# A nanobody against a bacterial plasmid stabilization protein

Our starting design was a nanobody of 124 residues, modelled against one face of a bacterial plasmid stabilization system protein.

The target sequence: MSPRRRLVFRPGARAEIREARGWYEARVAGLGRRFLADLDATMTHIVERPEMYQAIADSSGDRRALLRRFPYSVVYRVTSAEIVVLACLHHRQDLDAWRPPAR

The starting nanobody: EVQLVESGGGLVRAGGSLRLSCAASLRNSNIFIAKMGWFRQDPGKEREFVAAIRSLSGYTSYPDSVKGRFTISKDNARNAVYLQMNNLKPEDTAVYYCAVDTSFSPNWEVFDYWGQGTQVTVSS

The predicted pose of the binder on its target:
Amino acid sequence: MSPRRRLVFRPGARAEIREARGWYEARVAGLGRRFLADLDATMTHIVERPEMYQAIADSSGDRRALLRRFPYSVVYRVTSAEIVVLACLHHRQDLDAWRPPAR
Amino acid sequence: EVQLVESGGGLVRAGGSLRLSCAASLRNSNIFIAKMGWFRQDPGKEREFVAAIRSLSGYTSYPDSVKGRFTISKDNARNAVYLQMNNLKPEDTAVYYCAVDTSFSPNWEVFDYWGQGTQVTVSS
């Protein structure tokens, strides 16, 4: 049996992460790696305590975790079997305007 | 969910080098590989951790027995991991297993999918 909840990333979230990494790396060599390290640490915290982070108002119980060193948030959903990463958004992308992906 | 295929094992004399490869095939492309690694096992013994690399950060972990001689690397686009083994010793003889973690465990040695293994034999 796999661990209690497996982690999945929606394609949109993967694209946003790849784009963010690329943007930082183009500015300063190695900065994209630092962004990914901050994301990695955030993801381990999410997996350890999936309900620690605040639920997003007016959502289906989706939650947002802020990265510690970069102005990005991970938007995720917890089900009985999975933690689904829905988005990785820069803070200037107004979270109130964000819409959940279609099912 | 995840299938692993190792290659690159074989017979080599002490002091020699081998490069192991492992590719993961995902049935569900949304599954994220958080960490890939290598273990080895002598007959009748517990598996021994050899190396791991985290997909996002690129950080690596090695036990003292191989540090400085073995190097793990990854190709995230191909879901592949490699183990460069230099200055091989007879005590490195073992079956080497590729492993994948999809649960984002913070423990370097926790994995949930395993390959069938590839034999590495180091002769004197």

Numbering runs sequentially along each chain, without an antibody scheme. The nanobody's CDR1 lay along a target strand, from Arg6 to Phe9, and reached nearby Arg14. CDR2 sat on the target helix bearing Leu36 to Asp40, while CDR3 spanned strand and helix as far as target Glu48. In the framework, Glu1 formed a salt bridge with target Arg6.

Every structure and outcome here was computed rather than measured, so real binding may differ. Each candidate was built on and compared with the template, the best design up to that point. Substitutions always refer to the nanobody.

## CDR2 and the helix around Asp40

We began with p.Asn28Gln and p.Leu56Ala. Asn28, in CDR1, had grazed target Arg6, and Leu56, in CDR2, had rested on target Leu36, Leu39 and Asp40. Predicted affinity fell far below the template's, and no reliable pose emerged. Alanine may be too small to cover that largely greasy patch, though either substitution could be responsible.

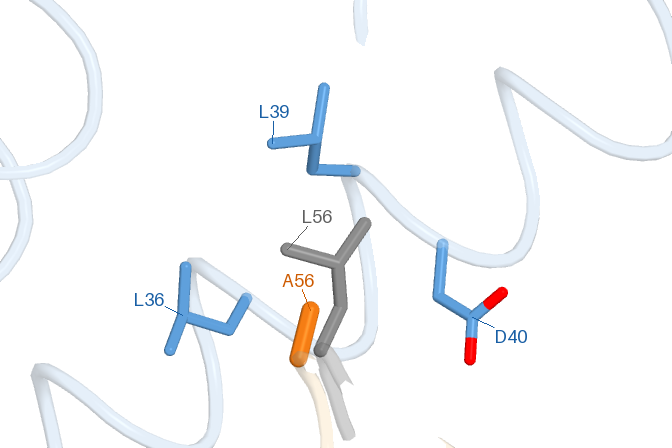
Here p.Leu56Ala is laid onto the template's pose by target Leu36, Leu39 and Asp40, with the old side chain gray, the new one orange and target residues blue. Dashes in these pictures mark polar contacts in a single prediction; the text follows the consensus of the predictions, so the two can differ.

Next, p.Leu56Val shortened the same side chain, while p.Ser103Trp enlarged a CDR3 residue that had brushed target Val47. Our model estimated that the pair greatly diminished binding, and it could not place the nanobody confidently. Lost reach at 56 or crowding at 103 would each be plausible.

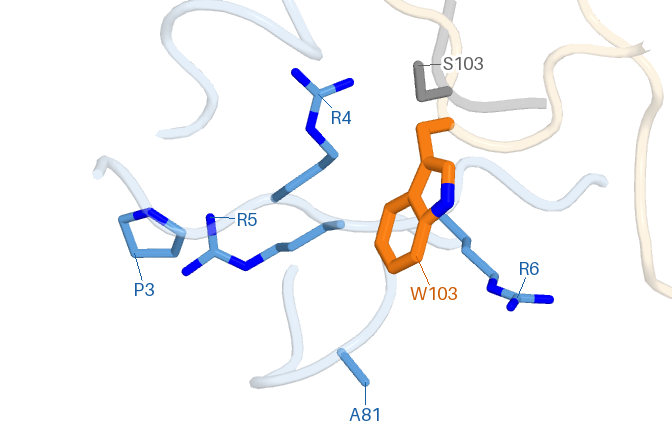
The p.Ser103Trp substitution is shown with target Pro3, Arg4, Arg5, Arg6 and Ala81.

The lone substitution p.Arg54Gln replaced a CDR2 arginine that had packed against target Asp40 and formed a salt bridge with it. Once it was introduced, the nanobody became a far weaker predicted binder, with no dependable pose. Glutamine can hydrogen-bond but is shorter and uncharged, which suggests that the charge pair mattered.

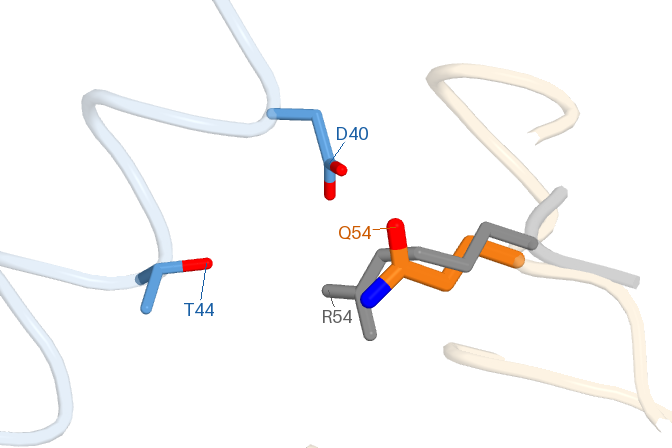
The p.Arg54Gln substitution is shown with target Asp40 and Thr44.

## Between the strand and the helix

Another candidate combined p.Ser29Leu, p.Leu56Arg and p.Phe104Val. The backbone of Ser29 had bonded to target Arg14, Leu56 had covered its helical patch, and Phe104, in CDR3, had touched target Leu7, Phe9, Asp40 and Met43. Computed affinity dropped steeply, and the pose was uncertain. Shrinking one hydrophobic contact while putting a charge on another may have been costly.

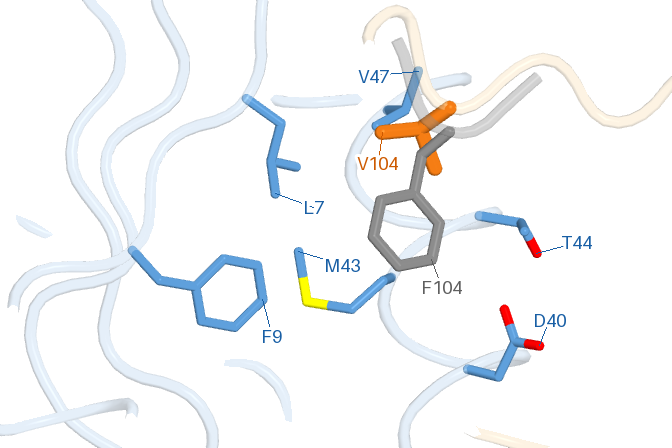
Here p.Phe104Val is laid onto the template's pose among target Leu7, Phe9, Asp40, Met43, Thr44 and Val47.

Then came p.Phe32Ser, p.Gly58Trp and p.Thr102Trp. Phe32, in CDR1, had leaned on target Phe9, Gly58 had made no lasting contact, and Thr102 had just reached target Leu7. The model estimated much poorer binding and found no convincing arrangement. An aromatic contact had been removed and bulky rings added, and we could not separate their effects.

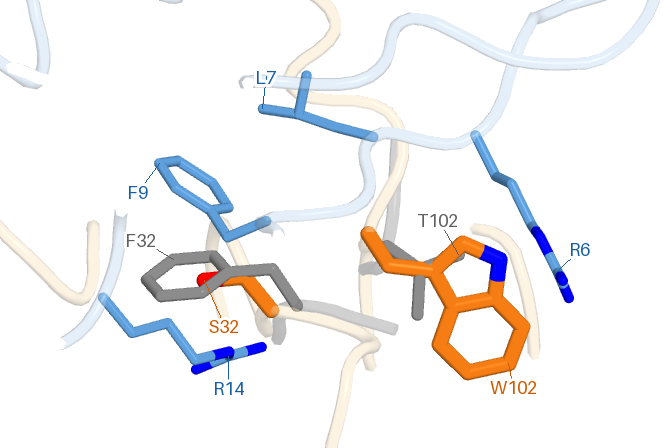
The p.Phe32Ser and p.Thr102Trp substitutions are shown with target Arg6, Leu7, Phe9 and Arg14.

With p.Ile31Glu, we changed a CDR1 residue that had packed on target Arg6 and bonded through its backbone to target Arg14. The nanobody became a weaker predicted binder. Glu31 still touched Arg6 but formed no salt bridge, and the backbone bonds from positions 29 and 31 to Arg14 disappeared. Despite new contacts elsewhere, the loop seemed to sit better with isoleucine.

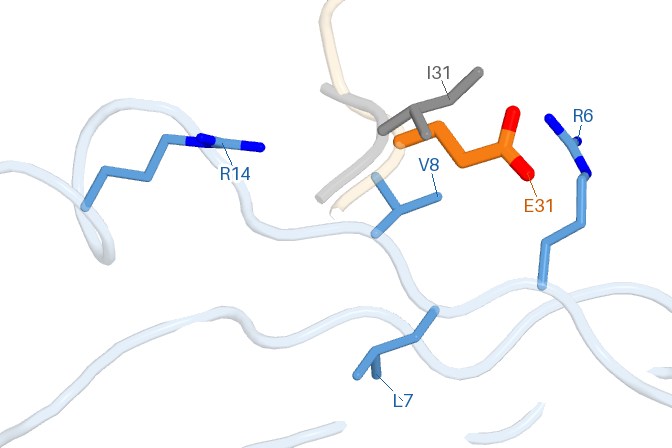
The p.Ile31Glu substitution is shown with target Arg6, Leu7, Val8 and Arg14.

## The contacts with Arg14 and Asp40

We then paired p.Ser29Leu with p.Arg54Ser, at residues that had held target Arg14 and Asp40, respectively. Expected affinity was greatly diminished, with no trustworthy pose. This fitted a need for the salt bridge at 54, although the leucine may have contributed.

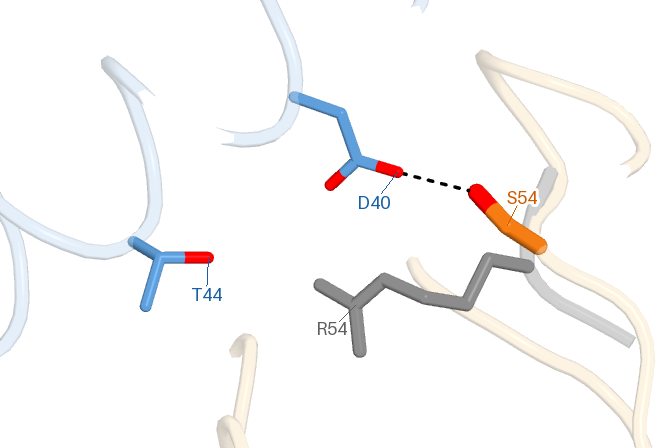
The p.Arg54Ser substitution is shown with target Asp40 and Thr44.

The next candidate carried p.Ser57Pro, p.Ser103Asp and p.Phe104Glu. Ser57, in CDR2, had touched target Ala37 and hydrogen-bonded to target Asp40, Ser103 had skimmed target Val47, and Phe104 had lain between strand and helix. Our model estimated that binding diminished, and the nanobody adopted a different pose.

Pro57 now met target Met43, Thr44 and Val47, while Asp103 had no steady partner. Glu104 touched target Val8, bonded to the backbone of target Phe9 and formed a salt bridge with target Arg14. A carboxylate probably suited the original hydrophobic site beside Asp40 poorly.

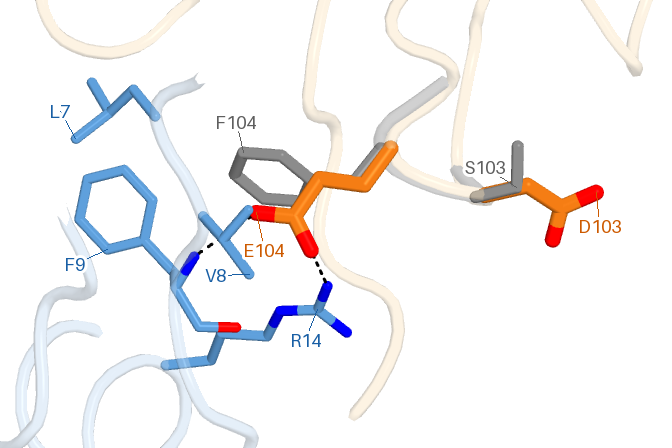
Here p.Phe104Glu and p.Ser103Asp are shown with target Leu7, Val8, Phe9 and Arg14, the old binder laid onto the new pose.

Aromatic rings came in with p.Leu56Tyr, p.Thr102Phe and p.Asp112Phe. Leu56 had sat on the target helix, Thr102 had grazed target Leu7, and Asp112, in CDR3, had lacked a consistent contact. The result was a much weaker predicted binder that could not be placed reliably. Added bulk may have disturbed the fit, but no single ring could be blamed.

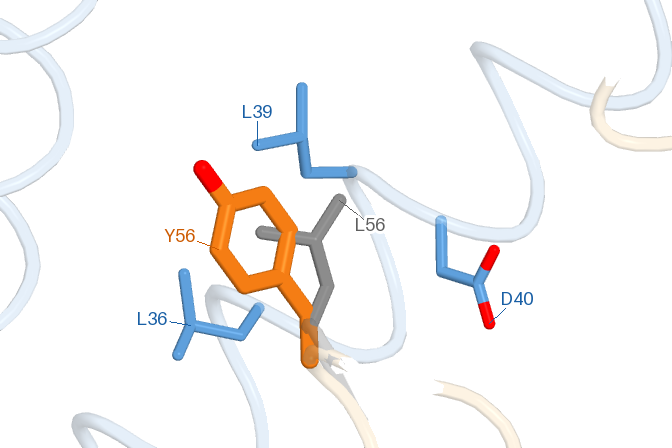
The p.Leu56Tyr substitution is shown with target Leu36, Leu39 and Asp40.

## Along the strand

On its own, p.Thr102Gln lengthened that CDR3 side chain at the fringe of target Leu7. Predicted affinity stayed about the same, so we kept the template. Gln102 packed on target Arg6, and the backbones of Gln102 and Phe32 bonded to that of Leu7. However, Asn30 left target Val8 and Leu56 left target Leu36, perhaps offsetting the gains.

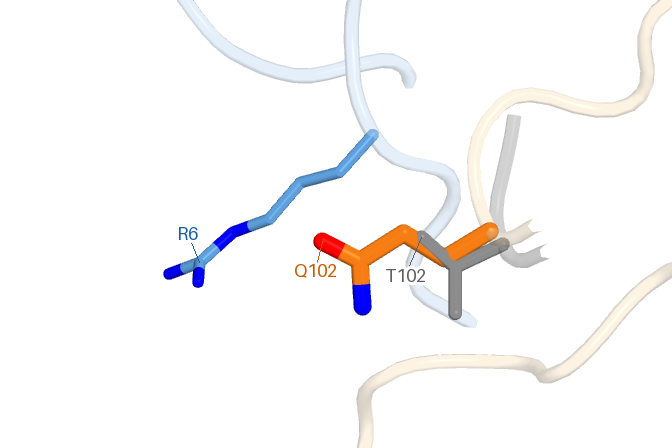
The p.Thr102Gln substitution is shown with target Arg6.

With p.Ile31Gln, we returned to the isoleucine that had contacted target Arg6 and Arg14. The model estimated that binding diminished. Gln31 kept the Arg6 contact, but positions 29 and 31 again lost their bonds to Arg14. Since glutamine is neutral, charge alone was unlikely to explain the glutamate result. A branched, hydrophobic side chain may shape this loop better.

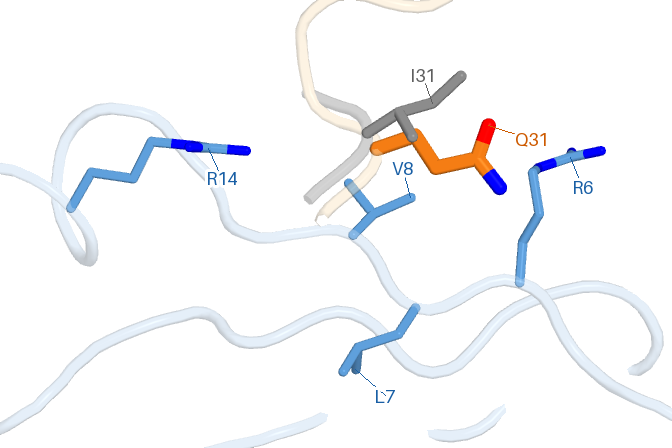
The p.Ile31Gln substitution is shown with target Arg6, Leu7, Val8 and Arg14.

Next, p.Ser103Thr added a methyl group to the serine that had lightly touched target Val47. The nanobody became a tighter predicted binder, and this candidate became the template. Thr103 hydrogen-bonded to target Arg4 and packed on Arg4 and Arg5, in the loop before the strand. Phe32 and Thr102 also gained backbone bonds to target Leu7. Threonine favors extended backbones, so it may have settled CDR3 along the strand while engaging that loop.

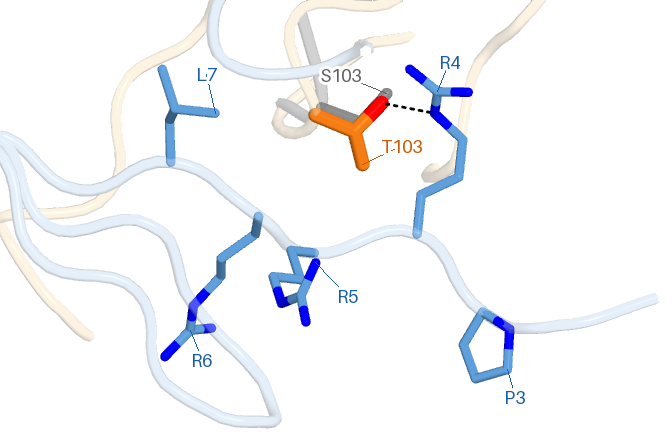
The p.Ser103Thr substitution is shown with target Pro3, Arg4, Arg5, Arg6 and Leu7.

## The helical face

On the Thr103 template, we tried p.Ile31Met, p.Arg54Leu and p.Pro106Leu. Ile31 had contacted target Arg6 and Arg14, Arg54 had paired with target Asp40, and Pro106, in CDR3, had rested on target Glu48. Modelled affinity fell sharply, leaving no credible pose. Losing the salt bridge was a likely contributor, though the other changes were not tested alone.

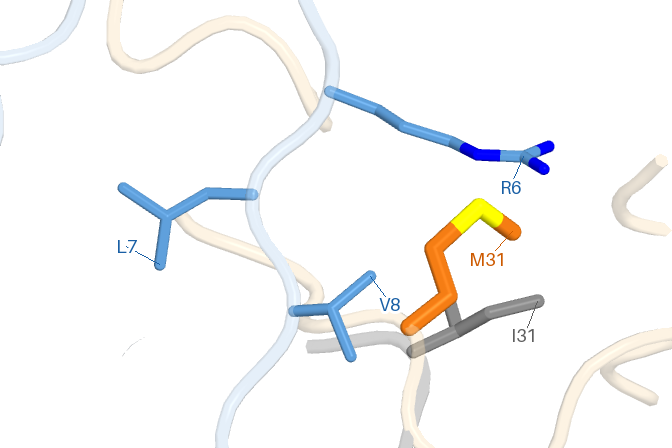
The p.Ile31Met substitution is shown with target Arg6, Leu7 and Val8.

Then p.Leu56Glu and p.Ser57Lys put charges into CDR2. In this template, Leu56 had packed on target Leu39 and Asp40, while Ser57 had touched target Ala37 and bonded to Asp40. Our model estimated a large loss of binding and gave no secure pose. Glu56 might have repelled Asp40, and lysine might have been too long for its site.

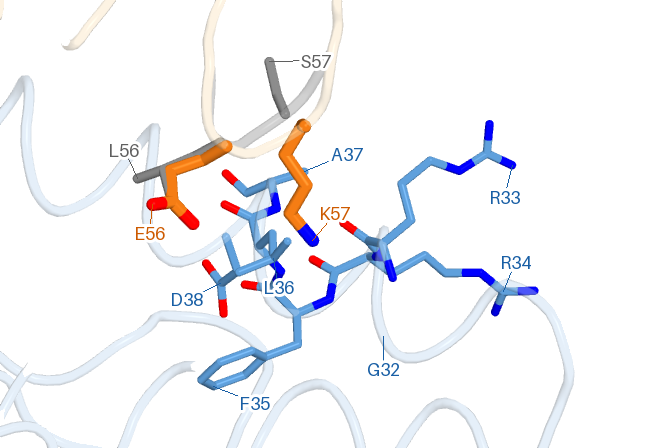
Here p.Ser57Lys and p.Leu56Glu are laid onto the template's pose beside target residues Gly32 to Asp38.

Another candidate joined p.Ser29Pro with p.Phe104Tyr. Ser29 had bonded through its backbone to target Arg14, and Phe104 had packed on target Leu7, Phe9, Asp40 and Met43. The nanobody became a tighter predicted binder, and both substitutions entered the template.

Pro29 only brushed Arg14. Tyr104 left Phe9 but kept its other partners, reached target Thr44 and Val47, and hydrogen-bonded to Asp40. Nearby, the nanobody's Tyr59 gained contact with target Ala37. A ring bearing a hydroxyl plausibly suited this greasy site with an acidic rim, although proline may also have helped by stiffening CDR1.

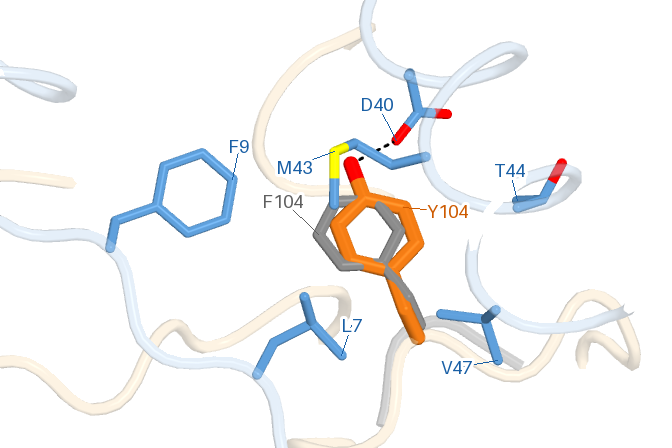
The p.Phe104Tyr substitution is shown with target Leu7, Phe9, Asp40, Met43, Thr44 and Val47.

## CDR1 and CDR3 around the strand

We next combined p.Ile31Asn, p.Tyr59Trp and p.Ser105Thr. Ile31 had engaged target Arg6 and Arg14, Tyr59 had touched target Ala37, and Ser105 had skimmed target Arg4. Predicted affinity was far below the template's. Asn31 kept the Arg14 bond but left Arg6, and Trp59 found no steady partner. Thr105 packed on Arg4 and bonded to it, while Thr103 lost its backbone bond there. The new contact apparently could not repay the lost packing.

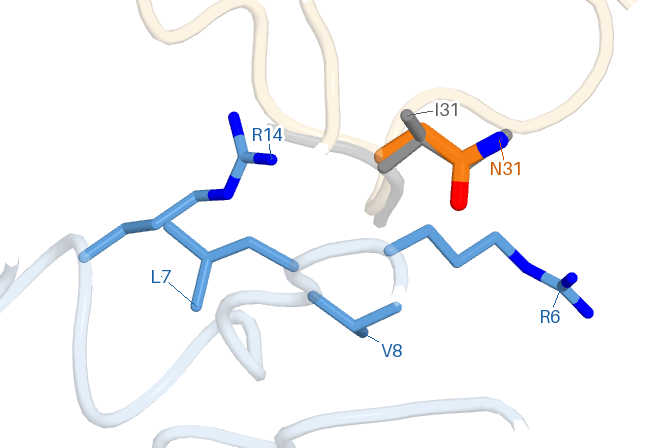
The p.Ile31Asn substitution is shown with target Arg6, Leu7, Val8 and Arg14.

Alone, p.Phe32Asn replaced the ring that had packed on target Leu7 and Phe9, at a residue whose backbone bonded to Leu7. The model estimated that binding diminished greatly. Asn32 kept all those contacts, so they did not explain the drop. Elsewhere, Asn30 left target Val8, Ile31 lost its bond to target Arg14 and Arg54 stopped packing on target Asp40, while CDR2 gained contacts with target Arg33. Perhaps the larger, hydrophobic ring had braced the surrounding loops.

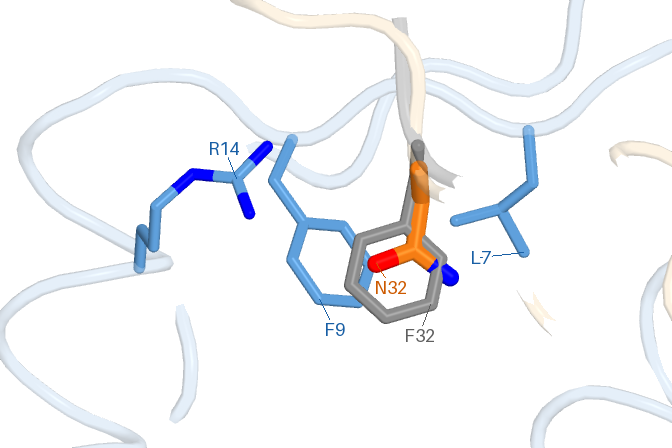
The p.Phe32Asn substitution is shown with target Leu7, Phe9 and Arg14.

Then came p.Ile31Val, p.Thr102Val and p.Pro106Arg. Ile31 had held target Arg6 and Arg14, Thr102 had paired its backbone with target Leu7, and Pro106 had rested on target Glu48. With these in place, the nanobody became a tighter predicted binder, and we kept them all.

Both valines preserved their predecessors' contacts, perhaps because they also branch close to the backbone. Arg106 packed on target Thr44 and Glu48 and formed a salt bridge with Glu48. Glu1 gained packing on target Arg6, while Asn30 left target Val8. The new charge pair was an appealing explanation, but no candidate isolated it.

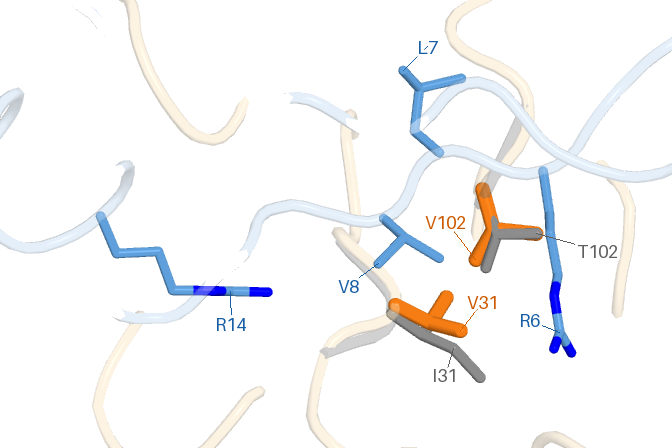
The p.Ile31Val and p.Thr102Val substitutions are shown with target Arg6, Leu7, Val8 and Arg14.

## What this target wants

That candidate was the best overall, with a confidently modelled interface and far better predicted binding than the starting design. It carried p.Ser29Pro, p.Ile31Val, p.Thr102Val, p.Ser103Thr, p.Phe104Tyr and p.Pro106Arg.

Its sequence: EVQLVESGGGLVRAGGSLRLSCAASLRNPNVFIAKMGWFRQDPGKEREFVAAIRSLSGYTSYPDSVKGRFTISKDNARNAVYLQMNNLKPEDTAVYYCAVDVTYSRNWEVFDYWGQGTQVTVSS

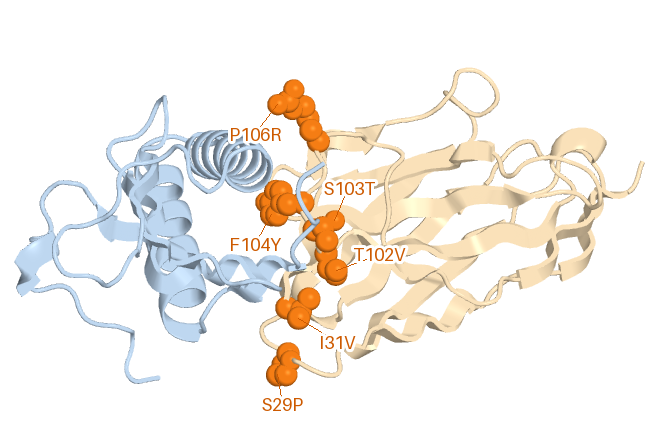
The whole final complex is shown with the target pale blue, the binder pale orange and the side chains that differ from the start as orange spheres.

Along the target strand, the predictions favored backbone pairing from nanobody positions 30, 32 and 102, with isoleucine or valine at 31 and phenylalanine at 32. They favored threonine at 103 against target Arg4 and Arg5, and an aromatic ring at 104 between strand and helix, with tyrosine in the best design.

On the helix, they favored Arg54 opposite target Asp40, Leu56 on the hydrophobic patch and a small serine at 57, though 56 and 57 were never changed alone. Complementary charges completed the modelled interface, with Arg106 meeting target Glu48, Glu1 meeting target Arg6 and Asp112 meeting target Arg4.

The predictions argued against removing the charge at 54 or placing polar side chains at 31 or 32. Less directly, they discouraged replacing Leu56, losing the ring at 104, or adding bulky aromatics at 102 and 103.